Target, a TfoX N-terminal domain-containing protein from Actinomycetes (possibly one domain of it): MGTVVRMGRPSDDAVELLHEIAAILRAAGPVELGTMFHNPGIRTGTKIVAFIGSDDRLIVKVPRERALELIEQGRAAPLSMGRRTMREWIEVPAGDDLHTHDPSKTLETWSALTRESFDYVRSLLN

Starting binder, a nanobody (VHH): EVQLVESGGGLVQPGGSLRLSCAASGFTISNAIMSWVRQAPGKGLEWIGRIYRAGSIKYNPSLKSLVTISRDNSKNTLYLQMNSLRAEDTATYYCATMLLSIINYKAKRYWGQGTTVTVSS

The predicted pose of the binder on its target:
Amino acid sequence: MGTVVRMGRPSDDAVELLHEIAAILRAAGPVELGTMFHNPGIRTGTKIVAFIGSDDRLIVKVPRERALELIEQGRAAPLSMGRRTMREWIEVPAGDDLHTHDPSKTLETWSALTRESFDYVRSLLN
Amino acid sequence: EVQLVESGGGLVQPGGSLRLSCAASGFTISNAIMSWVRQAPGKGLEWIGRIYRAGSIKYNPSLKSLVTISRDNSKNTLYLQMNSLRAEDTATYYCATMLLSIINYKAKRYWGQGTTVTVSS
């Protein structure tokens, strides 16, 4: 069996966690839900903060040194867009708890990293 | 302080229906993820479903045809409607919530004391 014809849609569970994260982040500043490359995501103003990619991976932007740190720790992988490997965009897997009765580990991890991305992305606006 | 109080349990005949309530205080249920979980005697916890902040619901697939989760935000109360009850549905039923800190993004979980449902002829 080869690749599934339909690109992996984010699961309902991942999307609901993304919605929870957006709600929590609104305490920190302007946040909007949206669609980024046909995937559900979060933006601040016109800038992408996070989105859910294939296999329910959270994609966020962090400074290069932070990205390398997270990758070295086994907590993230570099985002590949086609043949390019992005320097500051990383993929963060969902925890094993995403589809269980208590997805709090995934929600905690994703919320914290999305906040890091939010702060970083906003710092780049000036 | 956060409190969850389940009610509505009791003895019911096989095939019967029952609605459980979970009265919440110390937080607003529409601002939280709320869950129902049960524990049959001598068994582990079995989750039933959860309702997200925006109102979408996820059910345990094996129970989806038998249960309905709803909430009444004006009464700050979560409900579990159960139908076509069988002996294997005998359990203590708990509601639970998870509240995520907006400061450090750590979850804190609260559980009610539970209400017991016995399905017996």

The site spans two helical stretches of the target, Asp13 to Ala27 and Ser104 to Arg115, and the loop from Leu98 to Pro103. The binder's CDR2 faces the target's acidic Asp13, Glu16 and Glu20, while CDR3 covers the area around target Ile24 and Leu107. Numbering is sequential along each chain and follows no antibody scheme.

All structures and binding changes here are computed predictions, and none comes from an experiment. Each variant makes one replacement in the binder and is compared with the parent, the best design so far.

## Tyr52→Glu

Tyr52 in CDR2 hydrogen-bonds to target Asp13 and rests against Glu16. What happens with glutamate in its place?

Prediction: The variant ranks far worse, and no reliable binding pose emerges. The likely reason is that it removes the ring and brings a negative charge up to the target's acidic side chains.

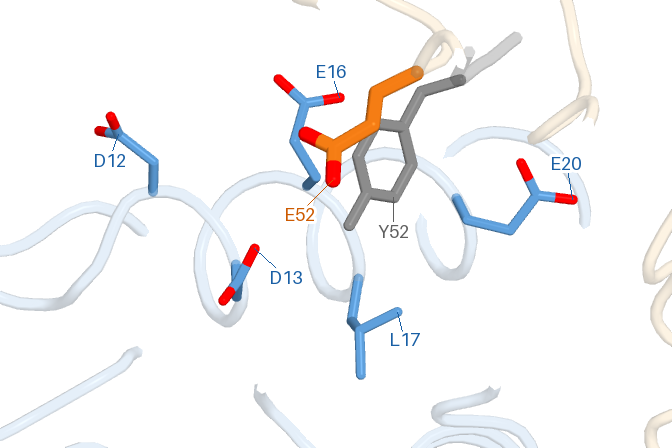
Tyr52→Glu, with the old side chain in gray, the new one in orange, and target residues including Asp13, Glu16 and Glu20 in blue. These views use one predicted model apiece and draw its polar contacts as dashes; only those that persist from model to model count as bonds in the text.

## Ile33→His

Ile33 in CDR1 lies against target Glu20. How does histidine fare here?

Prediction: Predicted binding is weaker, so isoleucine stays. His33 hydrogen-bonds to Glu20, but binder Arg50 loses its salt bridge to target Asp13. The new bond may not repay that loss.

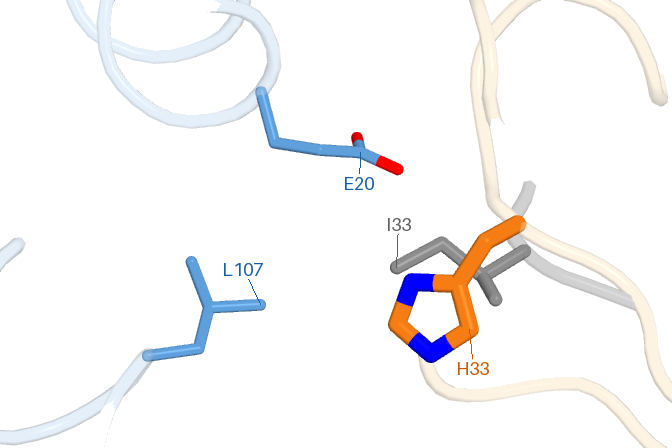
Ile33→His beside target Glu20 and Leu107.

## Arg50→Glu

Arg50 in CDR2 forms a salt bridge with target Asp13, hydrogen-bonds to the backbone of Thr100 and His101, and touches Pro103. What does reversing its charge do?

Prediction: The predicted effect is strongly negative, and the binder cannot be placed with confidence. Glutamate cannot donate arginine's hydrogen bonds and would probably repel Asp13.

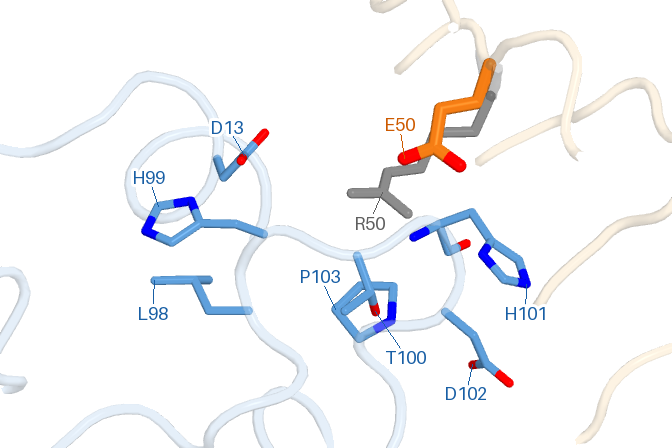
Arg50→Glu with target Asp13 and the loop from Leu98 to Pro103.

## Ala107→Val

Ala107 in CDR3 touches target Glu108 and hydrogen-bonds to it through its own backbone. What comes of making it valine?

Prediction: The variant ranks better and becomes the parent. Val107 keeps those contacts and also reaches target Ser104, suggesting that the branched side chain fills spare room.

Elsewhere, binder Tyr52 gains contact with target Glu20 but loses its bond to Asp13. Binder Met98 and Arg109 stop packing against target Ser104 and Asp102, respectively.

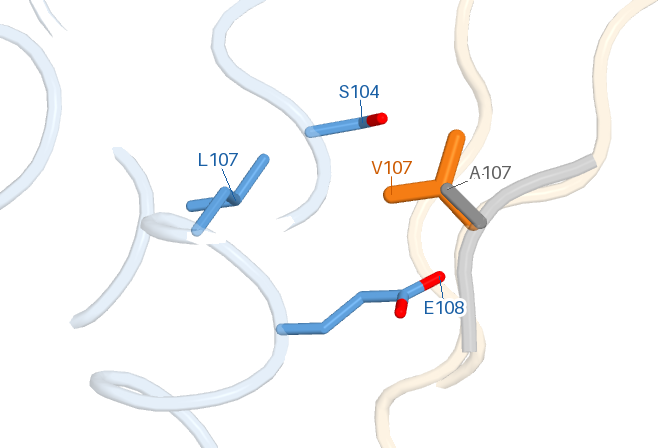
Ala107→Val among target Ser104, Leu107 and Glu108.

## Ile102→Ala

Ile102 in CDR3 sits against target Ile24. How does the smaller alanine compare?

Prediction: Predicted binding is stronger, and Ala102 joins Val107 in the parent. Alanine still touches Ile24, so a methyl group seems to be enough here. The contacts themselves do not explain the gain.

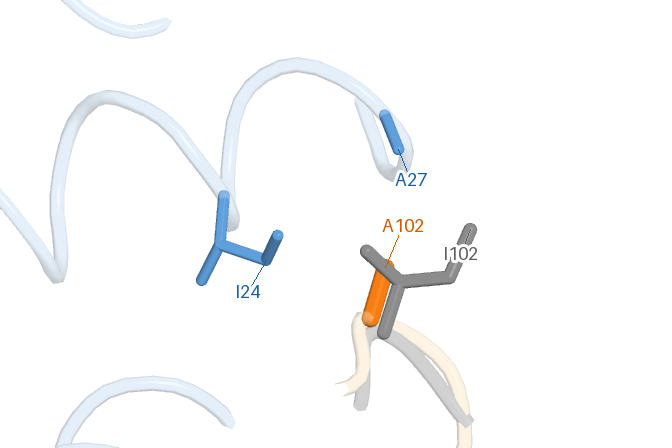
Ile102→Ala next to target Ile24 and Ala27.

## Met98→Leu

In this parent, Met98 in CDR3 contacts target Pro103. What changes with leucine?

Prediction: The variant ranks about the same, and the parent keeps methionine. Leu98 touches target Ser104 instead, and binder Tyr105 gains a backbone hydrogen bond to target Ser111. Either hydrophobic side chain appears to fit.

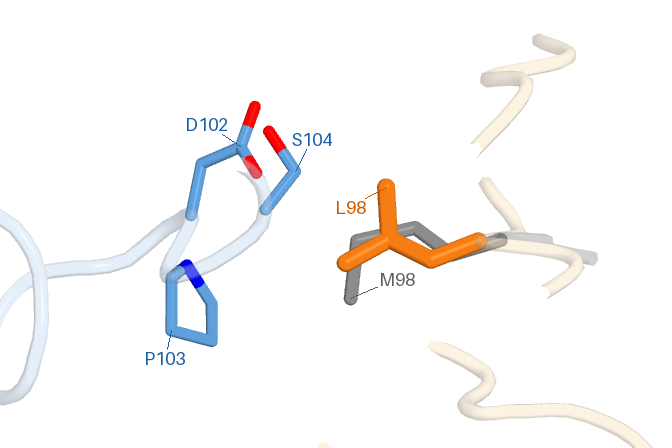
Met98→Leu near target Asp102, Pro103 and Ser104.

## Arg50→Glu in the current parent

Binder Arg50 still links target Asp13 with Thr100, His101 and Pro103. What does glutamate do now that Val107 and Ala102 are present?

Prediction: This variant is predicted to bind far worse. Glu50 only grazes target His101, with the salt bridge and hydrogen bonds gone. The CDR3 replacements apparently cannot make up for losing this anchor.

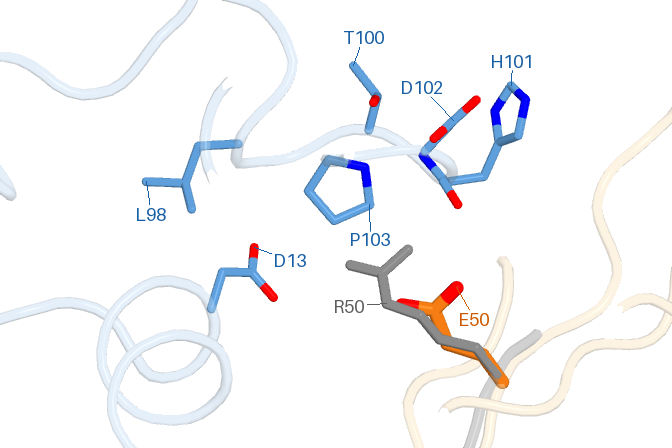
Arg50→Glu with target Asp13, Thr100, His101 and Pro103.

## Arg53→Asp

Arg53 in CDR2 meets target Glu20 through a salt bridge and a backbone hydrogen bond, and also touches Ala23. How does aspartate perform?

Prediction: It ranks worse and is not kept. Asp53 loses these contacts and places its negative charge near target Glu16 and Glu20, making repulsion a likely cause.

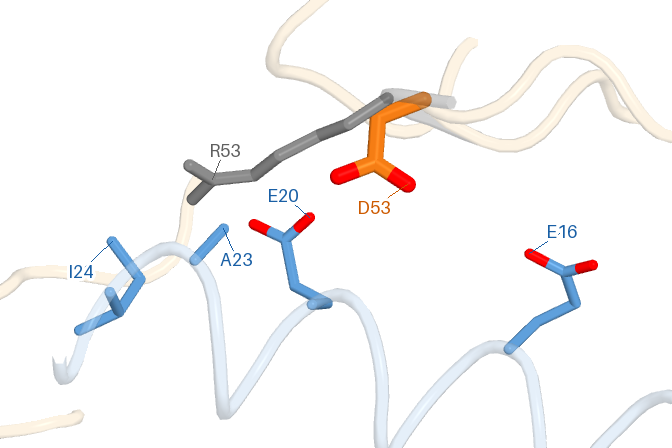
Arg53→Asp facing target Glu16, Glu20, Ala23 and Ile24.

## Arg50→Ser

What if binder Arg50, which spans target Asp13 and the loop at Thr100, His101 and Pro103, becomes a small, neutral serine?

Prediction: Predicted binding is far weaker. Ser50 makes only faint contact with Pro103, and the binder shifts. Its framework Trp47 gains contact with target Asp102 and Pro103, while its Arg53 nears the like charge of target Arg26. Binder Leu100 loses target Leu107 and Ser111, and binder Ala102 loses target Ile24.

Because serine is uncharged, repulsion alone cannot explain the results at position 50. Arginine's own reach and bonding probably hold the pose.

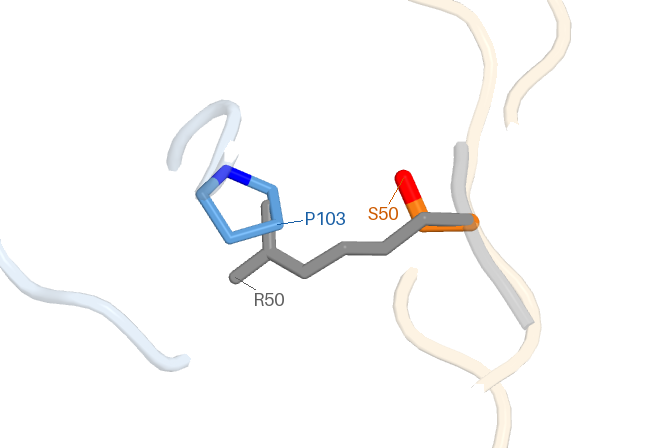
Arg50→Ser near target Pro103, with the old binder laid onto the new pose.

## Ala54→Thr

Ala54 in CDR2 has no consistent contact with the target. What is the effect of threonine?

Prediction: The predicted effect is positive, and Thr54 is carried forward with Ala102 and Val107. It hydrogen-bonds to target Glu16 and lies against both Glu16 and His19. Its hydroxyl and methyl groups probably extend the interface along this polar helix.

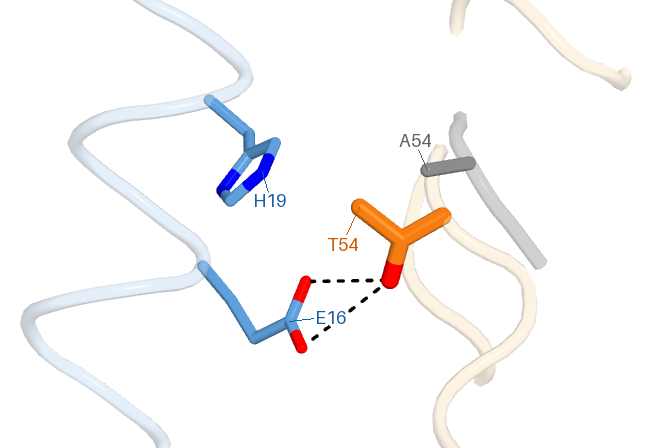
Ala54→Thr beside target Glu16 and His19.

## Tyr52→Asn

In this parent, binder Tyr52 hydrogen-bonds to target Asp13 and leans on Glu16. How does asparagine compare?

Prediction: The variant ranks far worse. Asn52 still touches Glu16 but lacks the bond to Asp13. Binder Lys58 stops packing against Asp13 and gains a hydrogen bond to the backbone of target His99. A short polar side chain seems unable to supply tyrosine's reach and broad surface.

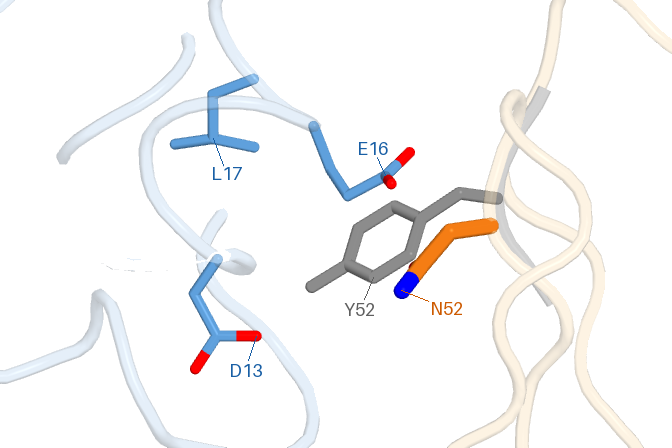
Tyr52→Asn with target Asp13, Glu16 and Leu17.

## Arg53→Ser

Binder Arg53 now lies against target Glu20 and Ala23 and forms a salt bridge with Glu20. What does serine do here?

Prediction: Predicted binding is essentially unchanged, so arginine stays. Ser53 hydrogen-bonds to Glu20 through both backbone and side chain, and packing against target Glu16 passes from binder Thr54 to Ser56. The new bonds may offset the lost salt bridge, which suggests that aspartate's earlier penalty owes much to its charge.

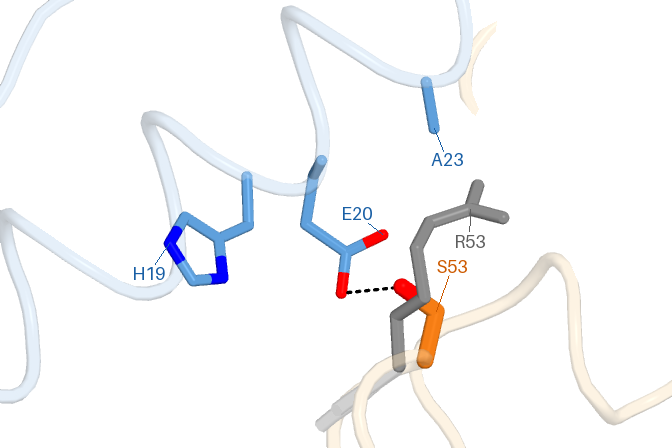
Arg53→Ser near target His19, Glu20 and Ala23.

## Arg109→Asn

Arg109 in CDR3 forms a salt bridge with target Asp102 and a hydrogen bond with Ser104. What follows when it becomes asparagine?

Prediction: The predicted effect is roughly neutral, and the parent is unchanged. Asn109 loses these bonds and merely brushes Ser104. They may be worth little overall, as often happens when water competes for polar groups.

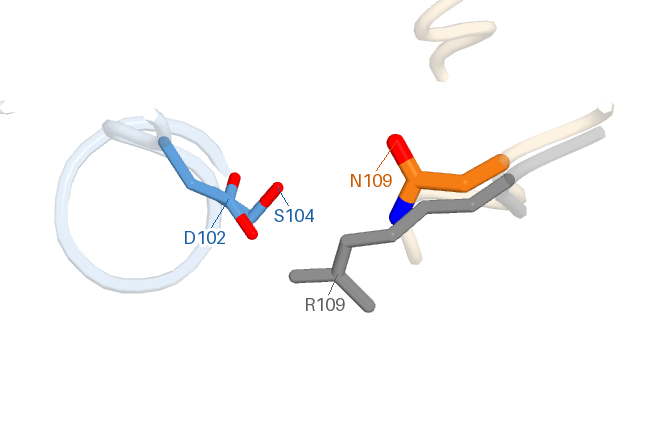
Arg109→Asn beside target Asp102 and Ser104.

## Tyr52→Pro

How does the design fare when binder Tyr52, bonded to target Asp13 and resting on Glu16, becomes proline?

Prediction: It is predicted to bind worse. Pro52 touches Glu16 but cannot bond to Asp13. Binder Thr54 trades its earlier contacts for a hydrogen bond to target His19. Binder Arg50 gains a salt bridge to target Glu16, and binder Lys58 bonds to the backbone of target His99. These new links may partly cushion the loss of tyrosine.

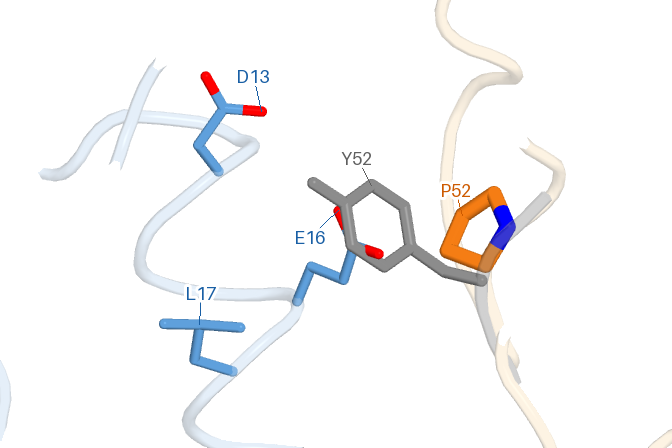
Tyr52→Pro with target Asp13, Glu16 and Leu17.

## Val107→Tyr

Binder Val107 sits among target Ser104, Leu107 and Glu108, with a backbone hydrogen bond to Glu108. What does tyrosine do in this spot?

Prediction: The variant ranks far worse. Tyr107 keeps the contacts with Leu107 and Glu108 but loses Ser104. Binder Met98 also loses target Pro103, and binder Leu100 loses target Leu107 and Ser111. The bulky ring probably keeps neighboring CDR3 residues from settling onto the target.

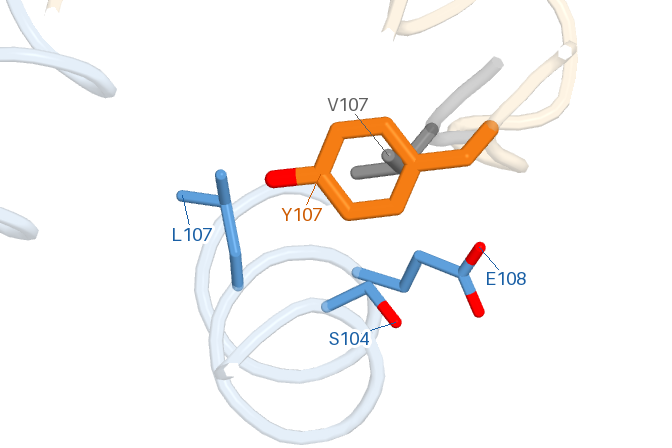
Val107→Tyr among target Ser104, Leu107 and Glu108.

## Val107→Arg

What happens when binder Val107, in contact with target Ser104, Leu107 and Glu108, becomes arginine?

Prediction: Predicted binding is far weaker, and valine stays. Arg107 keeps the backbone bond, forms a salt bridge with Glu108, hydrogen-bonds to Ser104 and touches target Lys105, but it leaves Leu107. Binder Met98, Leu100 and Ala102 lose target Pro103, Ser111 and Ile24, respectively. As with tyrosine, a large side chain seems to disturb CDR3 packing, at a cost that the added polar bonds do not cover.

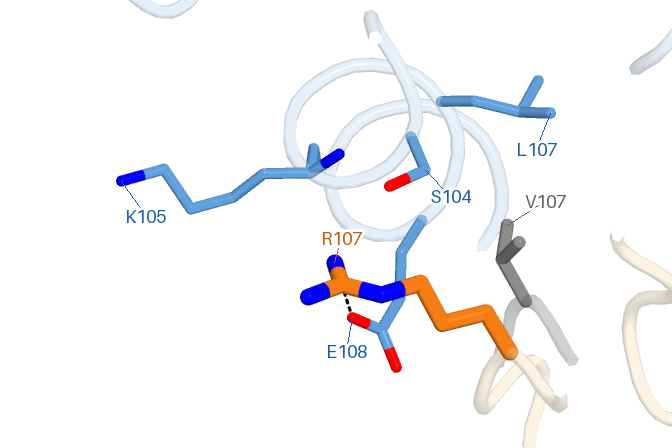
Val107→Arg with target Ser104, Lys105, Leu107 and Glu108.

## The resulting design

The best design carries Ala54→Thr, Ile102→Ala and Ala107→Val. It ranks far better than the starting binder, and its interface is predicted with confidence.

Its sequence: EVQLVESGGGLVQPGGSLRLSCAASGFTISNAIMSWVRQAPGKGLEWIGRIYRTGSIKYNPSLKSLVTISRDNSKNTLYLQMNSLRAEDTATYYCATMLLSAINYKVKRYWGQGTTVTVSS

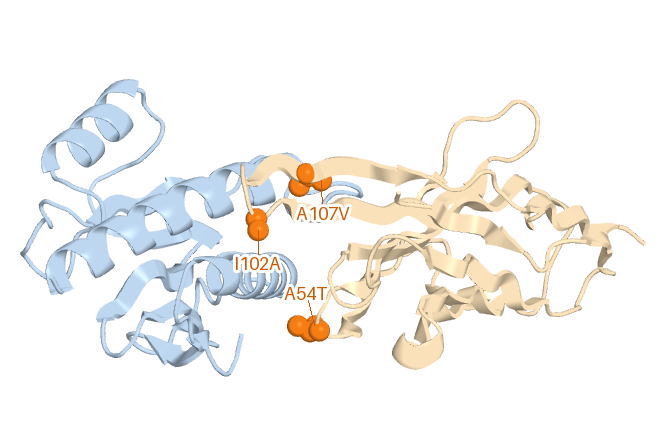
The whole final complex, with the target in pale blue, the binder in pale orange and the side chains that differ from the start as orange spheres.

## What does this target want from a binder?

In CDR2, the predictions favor Arg50 linking target Asp13 to the loop backbone, and Tyr52 lying over target Glu16 within reach of Asp13. Every replacement tried at either position ranks worse. They also favor threonine over alanine at binder position 54, facing target Glu16 and His19, and isoleucine over histidine at position 33 in CDR1.

In CDR3, the predictions favor compact hydrophobic side chains: alanine at 102 and valine at 107. Binder Leu100 and Tyr105 cover the area around target Ile24, and binder Lys58 in CDR2 pairs with target Asp13, though no variant tests their importance. There is some latitude at binder positions 53 (arginine or serine), 98 (methionine or leucine) and 109 (arginine or asparagine).

The predictions disfavor acidic side chains at binder positions 50, 52 and 53, opposite the target's acidic helix, and large ones at 107. An added hydrogen bond or salt bridge does not ensure stronger predicted binding when the surrounding contacts suffer.